User: The target is a bacterial response regulator transcription factor: MTSIRTLLVDVSPDFLEAATRFLSSDPHIEIIGSTLTGENALQLASALKPDLVLMDLAMPGMSGLEAARQIKTLSTSIRVILLTLYDNPEYRAASQAVKADGFVSKSEFGVALLPLIHAMFQVETVEAS

The starting antibody Fv is: VH: QVQLQQSGAELVKPGASVKLSCKASGYDFTRYLIYWVKQRPGQGLEWIGEIDPYDGEKNFNEKFKSKATLTVDKSSSTAYMQLSSLTSEDSAVYYCTRISIRDYWGQGTLVTVSA VL: DIQMTQSPASLSVSVGETVTITCRASENIYDGLAWYQQKQGKSPQLLVYAASMLADGVPSRFSGSGSGTQYSLKINSLQSEDFGSYYCQHFSEGGLTFGGGTKLEIK

Backbone model:
């Protein structure tokens, strides 16, 4: 079974710790890196070659949108899901424009993120049918 | 458990070549870059280069570009570094490593170049 | 290429003291700095990533800080197992860079 090697990007260390704990309960996900900035996210995406980047949309400096755009330019095989507390039509349109692979509200993190990741990487669950 | 097992110590003459090995276990070898690092006695850590085991793509510190050759064997999950035209400056411990937020390092291979 | 200047090169201290080791980057590297510990005769081990985040299993007496071009590793209430060498590290487009190292010795 091949794990989904995942890079976490968020300005909040507390969120990174919580997200790591939550995602580590899933046997298909391996957290291989964490960073607080979009600029370092680009360096780590190049160095670690993750399968998945979970990217906070609203960060100071390089935004999650710009970081997502550059990561997708670096490699089309790296999947990028944008995360935000502020789910609105403008942010959803912007995420589509940079070709992000997904968009999840942080308020729905606990119920929405894992199903999206599993569908994206074709992780099968029999009980759903 | 992830492990990087390096080959044993080498005693070699100036002008010779040596090929060091780094055998990976406990993970999918093709999914992580392998970095090589040099450390002379009493000195600091020095990056030599890295190789992507998936496709063999490499990146080198310019200082080592003509000194080191990096290869992999996917079937044995082993990375190799060949050092050529050895001099006393090449006497060092050489590490292979898989760098991430859970880093793994080989135990190091001592190379001694002695006339 | 980015240069990493680490200081001091060596430091003699006693158990129980607080030490600070610094790393200066030649340009802004944001949170892209890691700290490694190498005990005598052992391989390096990651202590801190993203300038301030502790790696798994690292005691809370270690802390990293800094941004821009100036970074520090602080060790509160030094323990006997903390002696050894410490290195800062950064990834850049030109590859991987280590600082020159700091040797922490028993006084």
């Amino acid at each position: 079974m091949t794990s989904i090697r995942t890079l976490l990007v968020d300005v909040s260390p507390d969120f990174l710790e919580a997200a790591t704990r939550f995602l580590s309960s899933d046997p298909h996900i391996e957290i291989i890196g964490s960073t607080l900035t979009g600029e370092n996210a680009l360096q780590l995406a190049s160095a670690l070659k993750p399968d998945l980047v979970l990217m906070d949309l609203a960060m100071p400096g390089m935004s999650g949108l710009e970081a997502a755009r550059q990561i997708k330019t670096l490699s089309t095989s790296i999947r990028v899901i944008l995360l935000t507390l502020y789910d609105n039509p403008e942010y959803r349109a912007a995420s589509q424009a940079v070709k992000a692979d997904g968009f999840v509200s942080k308020s729905e993190f606990g119920v929405a993120l894992l199903p999206l990741i599993h569908a994206m990487f074709q992780v099968e669950t029999v009980e759903a049918s | 458990q992830v492990q990087l097992q390096q080959s044993g110590a080498e005693l070699v003459k100036p002008g010779a070549s040596v090929k060091l090995s780094c055998k990976a276990s406990g993970y999918d070898f093709t999914r992580y870059l392998i970095y090589w690092v040099k450390q002379r006695p009493g000195q600091g850590l020095e990056w030599i280069g890295e190789i992507d085991p998936y496709d063999g793509e490499k990146n080198f510190n310019e200082k080592f570009k003509s000194k080191a050759t990096l290869t992999v064997d996917k079937s044995s999950s082993t990375a190799y570094m060949q050092l050529s035209s050895l001099t006393s400056e090449d006497s060092a411990v050489y590490y292979c490593t898989r760098i991430s937020i859970r880093d793994y390092w080989g135990q190091g291979t001592l190379v001694t170049v002695s006339a | 290429d980015i240069q990493m200047t680490q200081s001091p090169a060596s430091l003699s201290v006693s158990v129980g003291e607080t030490v600070t080791i610094t790393c200066r980057a030649s340009e802004n590297i944001y949170d892209g700095l890691a700290w490694y510990q190498q005990k005598q005769g052992k391989s390096p081990q990651l202590l801190v990533y993203a300038a301030s985040m502790l790696a798994d299993g690292v005691p809370s007496r270690f802390s990293g800080s800094g941004s821009g071009t100036q970074y520090s590793l602080k060790i509160n209430s030094l323990q006997s197992e903390d002696f050894g060498s410490y290195y800062c590290q950064h990834f850049s487009e030109g590859g991987l860079t280590f600082g020159g190292g700091t040797k922490l010795e028993i006084k």

Where do they meet?

Expert: The Fv covers the target's Glu30 to Thr37 stretch, nearby helices, and the charged Arg5, Lys49 and Asp51. Numbering is sequential along each chain; binder residues carry VH or VL, and unlabelled residues are the target's. All structures here are modelled, and the binding effects are computed from them rather than measured.

User: Which direction does affinity move with VL Tyr30 to Thr and VL Ala50 to Leu?

Expert: Sharply downward, by prediction. VL Tyr30 originally rests against Glu39, while VL Ala50 grazes Ser34, Thr35 and Leu36. Losing the ring or crowding that stretch could hurt, but the mutant cannot be placed reliably, so its contacts are unknown.

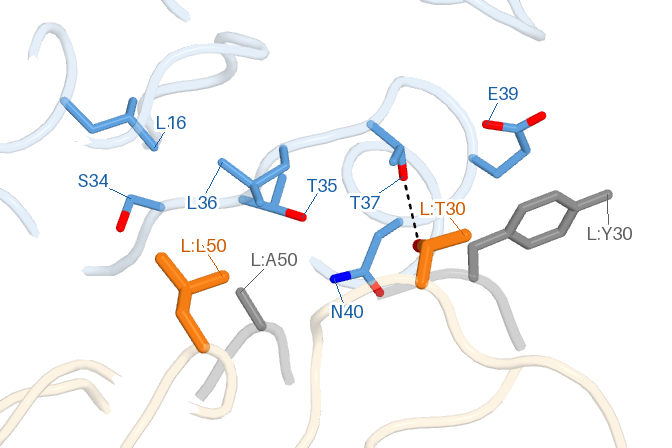
VL Tyr30 to Thr and VL Ala50 to Leu near Ser34, Leu36 and Glu39, with old side chains gray, new ones orange and target residues blue. Here and below, any dashes link polar atoms that lie close in one sampled model; the text counts only contacts that most of the models share.

User: In which direction do VH Arg31 to Ser and VL Asp31 to Ser push binding?

Expert: Predicted binding falls steeply. VH Arg31 forms a salt bridge with Asp51, and VL Asp31 hydrogen-bonds to Thr35, Thr37 and the Leu36 backbone. Short, neutral serines may be unable to replace these links, though the mutant has no dependable structure to show it.

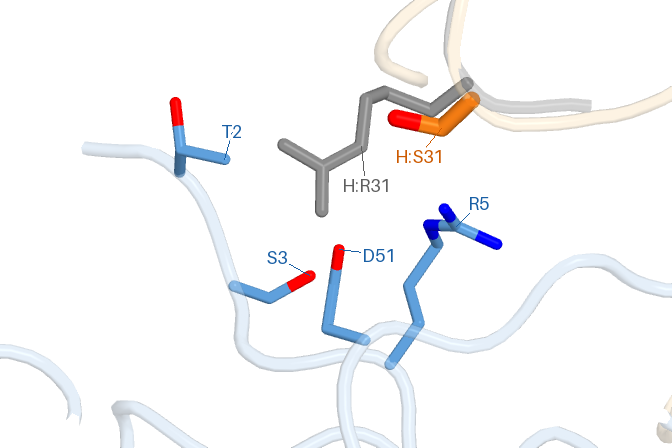
VH Arg31 to Ser, overlaid on the earlier pose near Arg5 and Asp51.

User: Would VH Arg31 to Phe with VH Tyr35 to Glu compromise the binder's hold?

Expert: Yes, severely, the prediction suggests. Phenylalanine cannot form the Asp51 salt bridge, and glutamate cannot normally donate the hydrogen bond VH Tyr35 gives the Ala47 backbone. No convincing complex emerges, and either change could be responsible.

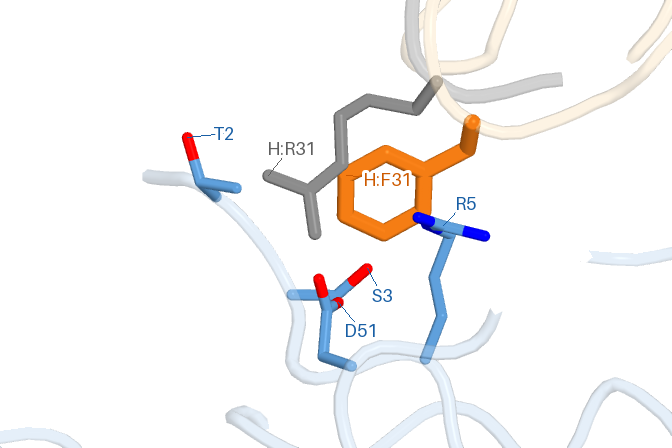
VH Arg31 to Phe, overlaid on the earlier pose beside Arg5 and Asp51.

User: Would one anticipate weaker binding from VH Tyr35 to Gly with VH Ser100 to Tyr?

Expert: No, comparable binding is expected. The hydrogen bond to Ala47 goes, as does the backbone bond between VH Ile101 and Ile32. Where VH Ser100 touches Ile32, the tyrosine instead reaches Leu44 and Leu48, perhaps offsetting those losses. The starting Fv remains the working design.

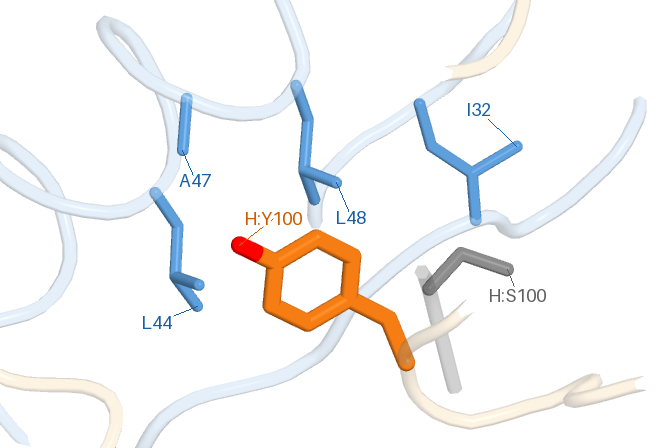
VH Ser100 to Tyr among Ile32, Leu44 and Leu48.

User: Is a mutant with VH Ile101 to Leu and VL Glu93 to Tyr likely to gain or lose affinity?

Expert: It is predicted to gain. VH Leu101 keeps the backbone bond and packing with Ile32, exchanging Gly33 contact for Ile31. VL Glu93 only skims Gln43, whereas tyrosine lies along Leu42, Gln43 and Ser46. A closer fit at either spot could explain the gain, and both changes enter the working design.

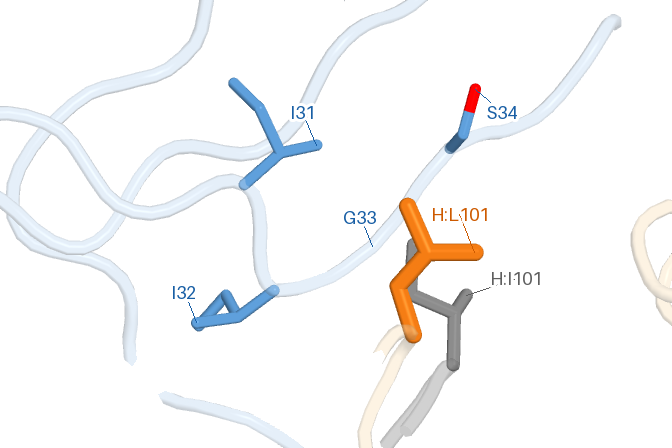
VH Ile101 to Leu beside Ile31, Ile32 and Gly33.

User: Would VH Tyr54 to Glu and VL Phe91 to Gln be worth keeping?

Expert: Yes, computed binding improves, and both are carried forward. Neither residue at VH position 54 touches the target consistently. VL Gln91 keeps the phenylalanine's contact with Ala47 but gives up Leu44 and Leu48, while VL Asp31 gains packing against Thr37. These contacts do not readily explain the improvement.

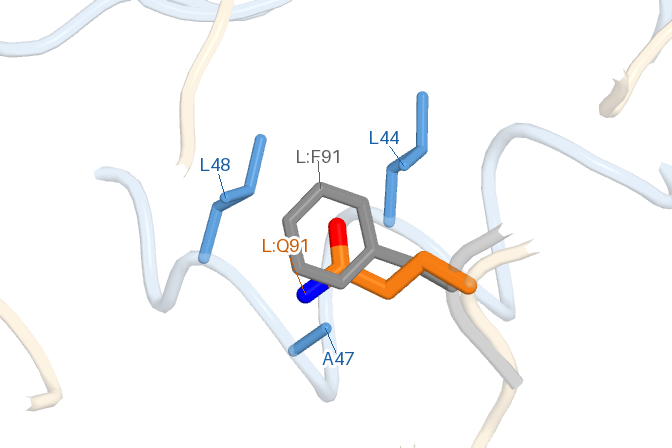
VL Phe91 to Gln facing Leu44, Ala47 and Leu48.

User: Which way does affinity move with VL Gly32 to Ile and VL Met53 to Tyr?

Expert: Far downward, as modelled. VL Gly32 lies just within reach of Asn40, and flexible VL Met53 fits against Pro13, Leu16 and Glu17. Bulkier, stiffer replacements may not fit there, though the mutant's placement is too uncertain to tell.

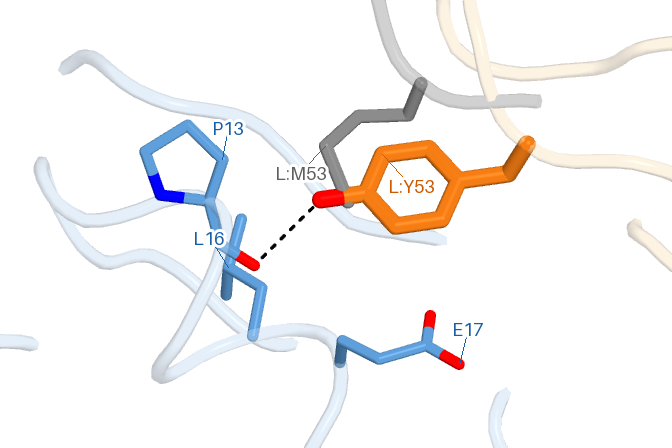
VL Met53 to Tyr near Pro13, Leu16 and Glu17.

User: Where do VH Leu33 to Thr and VL Leu54 to Arg push binding?

Expert: Upward, in the prediction, so both join the working design. VH Leu33 brushes Ala47 and Lys49, and threonine brushes only Ala47. VL position 54 makes no lasting contact before or after, leaving the gain unexplained.

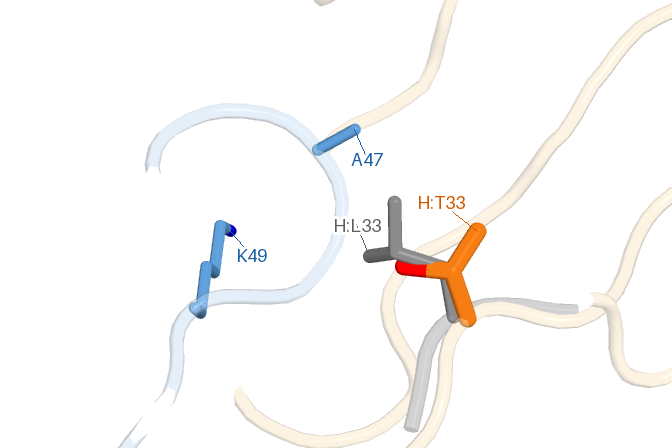
VH Leu33 to Thr beside Ala47 and Lys49.

User: Would VH Tyr32 to Thr with VH Arg98 to Asn loosen the hold?

Expert: Yes, a much weaker hold is predicted. Both original residues engage Glu30, VH Tyr32 through a hydrogen bond and VH Arg98 through a salt bridge, and the ring also leans on Arg5. Shorter, neutral side chains plausibly leave Glu30 without partners, but no trustworthy arrangement is found.

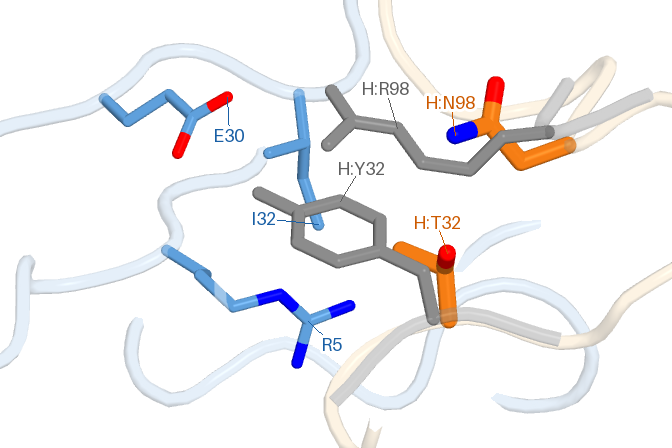
VH Tyr32 to Thr and VH Arg98 to Asn, overlaid on the earlier pose near Arg5 and Glu30.

User: Should one anticipate poorer binding with VH Leu101 to Ala and VL Tyr49 to Met?

Expert: Yes, weaker binding is expected. Alanine preserves the backbone bond and contact with Ile32 but loses Ile31 and Ser34, and methionine drops the tyrosine's contact with Ser34. Elsewhere, VL Met53 trades Pro13 for Ser34, VL Asp31 gains packing against Thr35, and VH Arg31 leaves Thr2. Thinner coverage of the strand is a plausible cause.

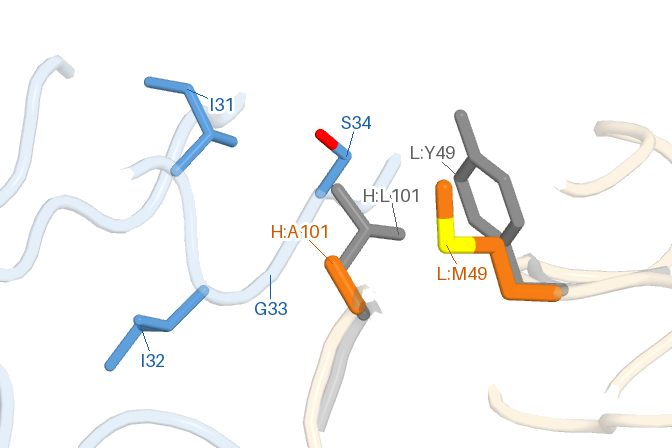
VH Leu101 to Ala and VL Tyr49 to Met along Ile31, Ile32 and Ser34.

User: Assess whether VH Tyr35 to Arg with VL Asp31 to Asn gains or loses affinity.

Expert: It is predicted to lose heavily. VH Tyr35 now only grazes Ala47, while VL Asp31 hydrogen-bonds along Thr35 to Thr37. Asparagine removes the charge and replaces an acceptor oxygen with a donor group, which could disrupt that network. The long, positive arginine could also interfere, and the mutant's binding position is unresolved.

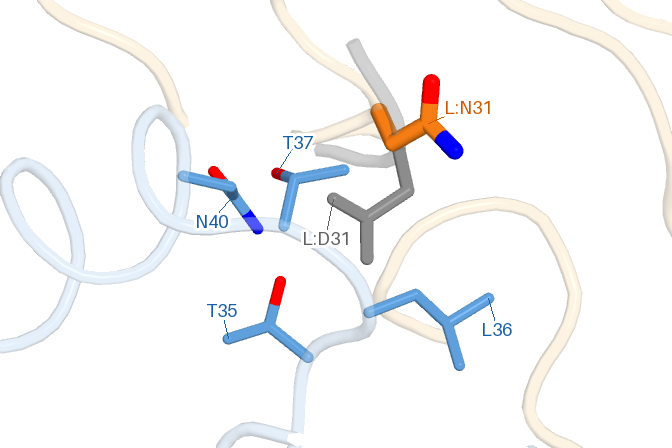
VL Asp31 to Asn, overlaid on the earlier pose by Thr35, Leu36 and Thr37.

User: Would VL Asp31 to Asn be worth adopting alongside VL Ser52 to Thr?

Expert: No, computed binding declines greatly, again without a reliable complex. VL Ser52 has only a glancing contact with Leu36. Suspicion therefore falls on the recurring loss of aspartate, although no mutant changes it alone.

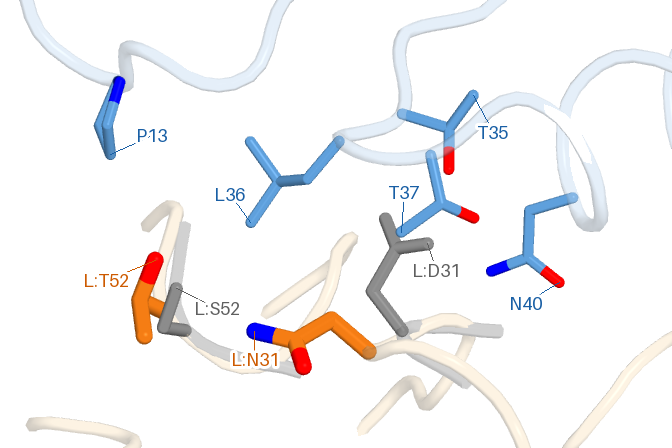
VL Asp31 to Asn and VL Ser52 to Thr around Thr35, Leu36 and Thr37.

User: Which direction does affinity take with VH Tyr32 to Phe and VL Tyr30 to Lys?

Expert: Steeply downward, by prediction. Phenylalanine sits against Arg5, Glu30 and Ile32 but lacks the hydroxyl that bonds to Glu30. Lysine still touches Glu39, without a salt bridge, and both it and VL Asp31 lose packing against Thr37. The missing hydroxyl, the looser loop contact or both may matter.

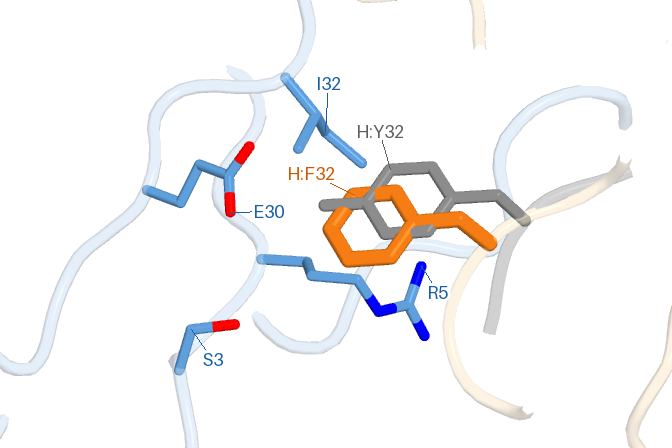
VH Tyr32 to Phe among Arg5, Glu30 and Ile32.

User: Which way do VH Asp55 to Tyr and VH Leu101 to Val push binding?

Expert: Strongly downward, as computed. VH position 55 has no persistent contact either way. Valine retains Ile31, Ile32 and the backbone bond but touches Gly33 instead of Ser34. VH Arg31 also loses Thr2 and its bond to the Ser3 backbone, and VL Asp31 loses packing against Thr37, suggesting a wider shift in how the Fv sits.

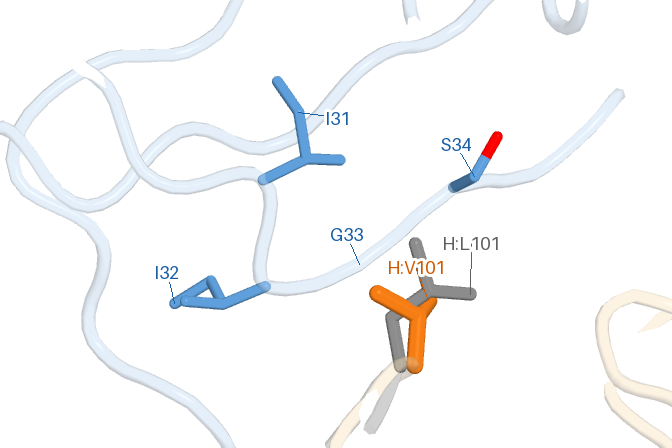
VH Leu101 to Val along Ile31 to Ser34.

User: Which design comes out best overall?

Expert: The working design, predicted to bind far better than the start: VH: QVQLQQSGAELVKPGASVKLSCKASGYDFTRYTIYWVKQRPGQGLEWIGEIDPEDGEKNFNEKFKSKATLTVDKSSSTAYMQLSSLTSEDSAVYYCTRISLRDYWGQGTLVTVSA VL: DIQMTQSPASLSVSVGETVTITCRASENIYDGLAWYQQKQGKSPQLLVYAASMRADGVPSRFSGSGSGTQYSLKINSLQSEDFGSYYCQHQSYGGLTFGGGTKLEIK

It carries VH Leu33 to Thr, VH Tyr54 to Glu, VH Ile101 to Leu, VL Leu54 to Arg, VL Phe91 to Gln and VL Glu93 to Tyr. Its interface is modelled with confidence.

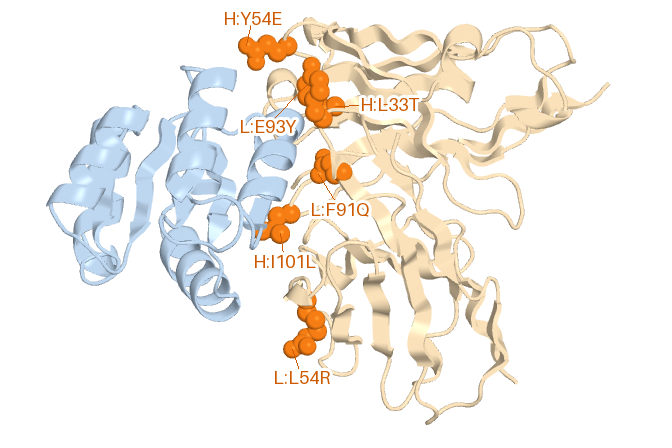
The final complex, with the target pale blue, the binder pale orange and changed side chains as orange spheres.

User: What does this target want from a binder?

Expert: The predictions favor a packed strand flanked by well-matched polar contacts. VH Leu101 covers Ile31, Ile32 and Ser34 and bonds to the Ile32 backbone, with VL Tyr49 also against Ser34. VL Asp31 offers acceptors to Thr35 through Thr37, and VH Tyr32 and VH Arg98 offer a hydroxyl and a positive charge to Glu30. VH Arg31 pairs with Asp51, while VH Asp52 and VH Glu57, never varied, pair with Lys49.

Along the helices, the favored design places VL Tyr30 at Glu39, VL Tyr93 at Gln43 and Ser46, VL Gln91 at Ala47, and flexible VL Met53 at Pro13 and Leu16.

Because the changes come in pairs, each residue's importance is inferred. The predictions argue against shortening VH Leu101, neutralizing VL Asp31 or VH Arg31, stripping Glu30 of its partners, replacing VL Tyr30, or adding bulk at VL positions 32, 50 and 53.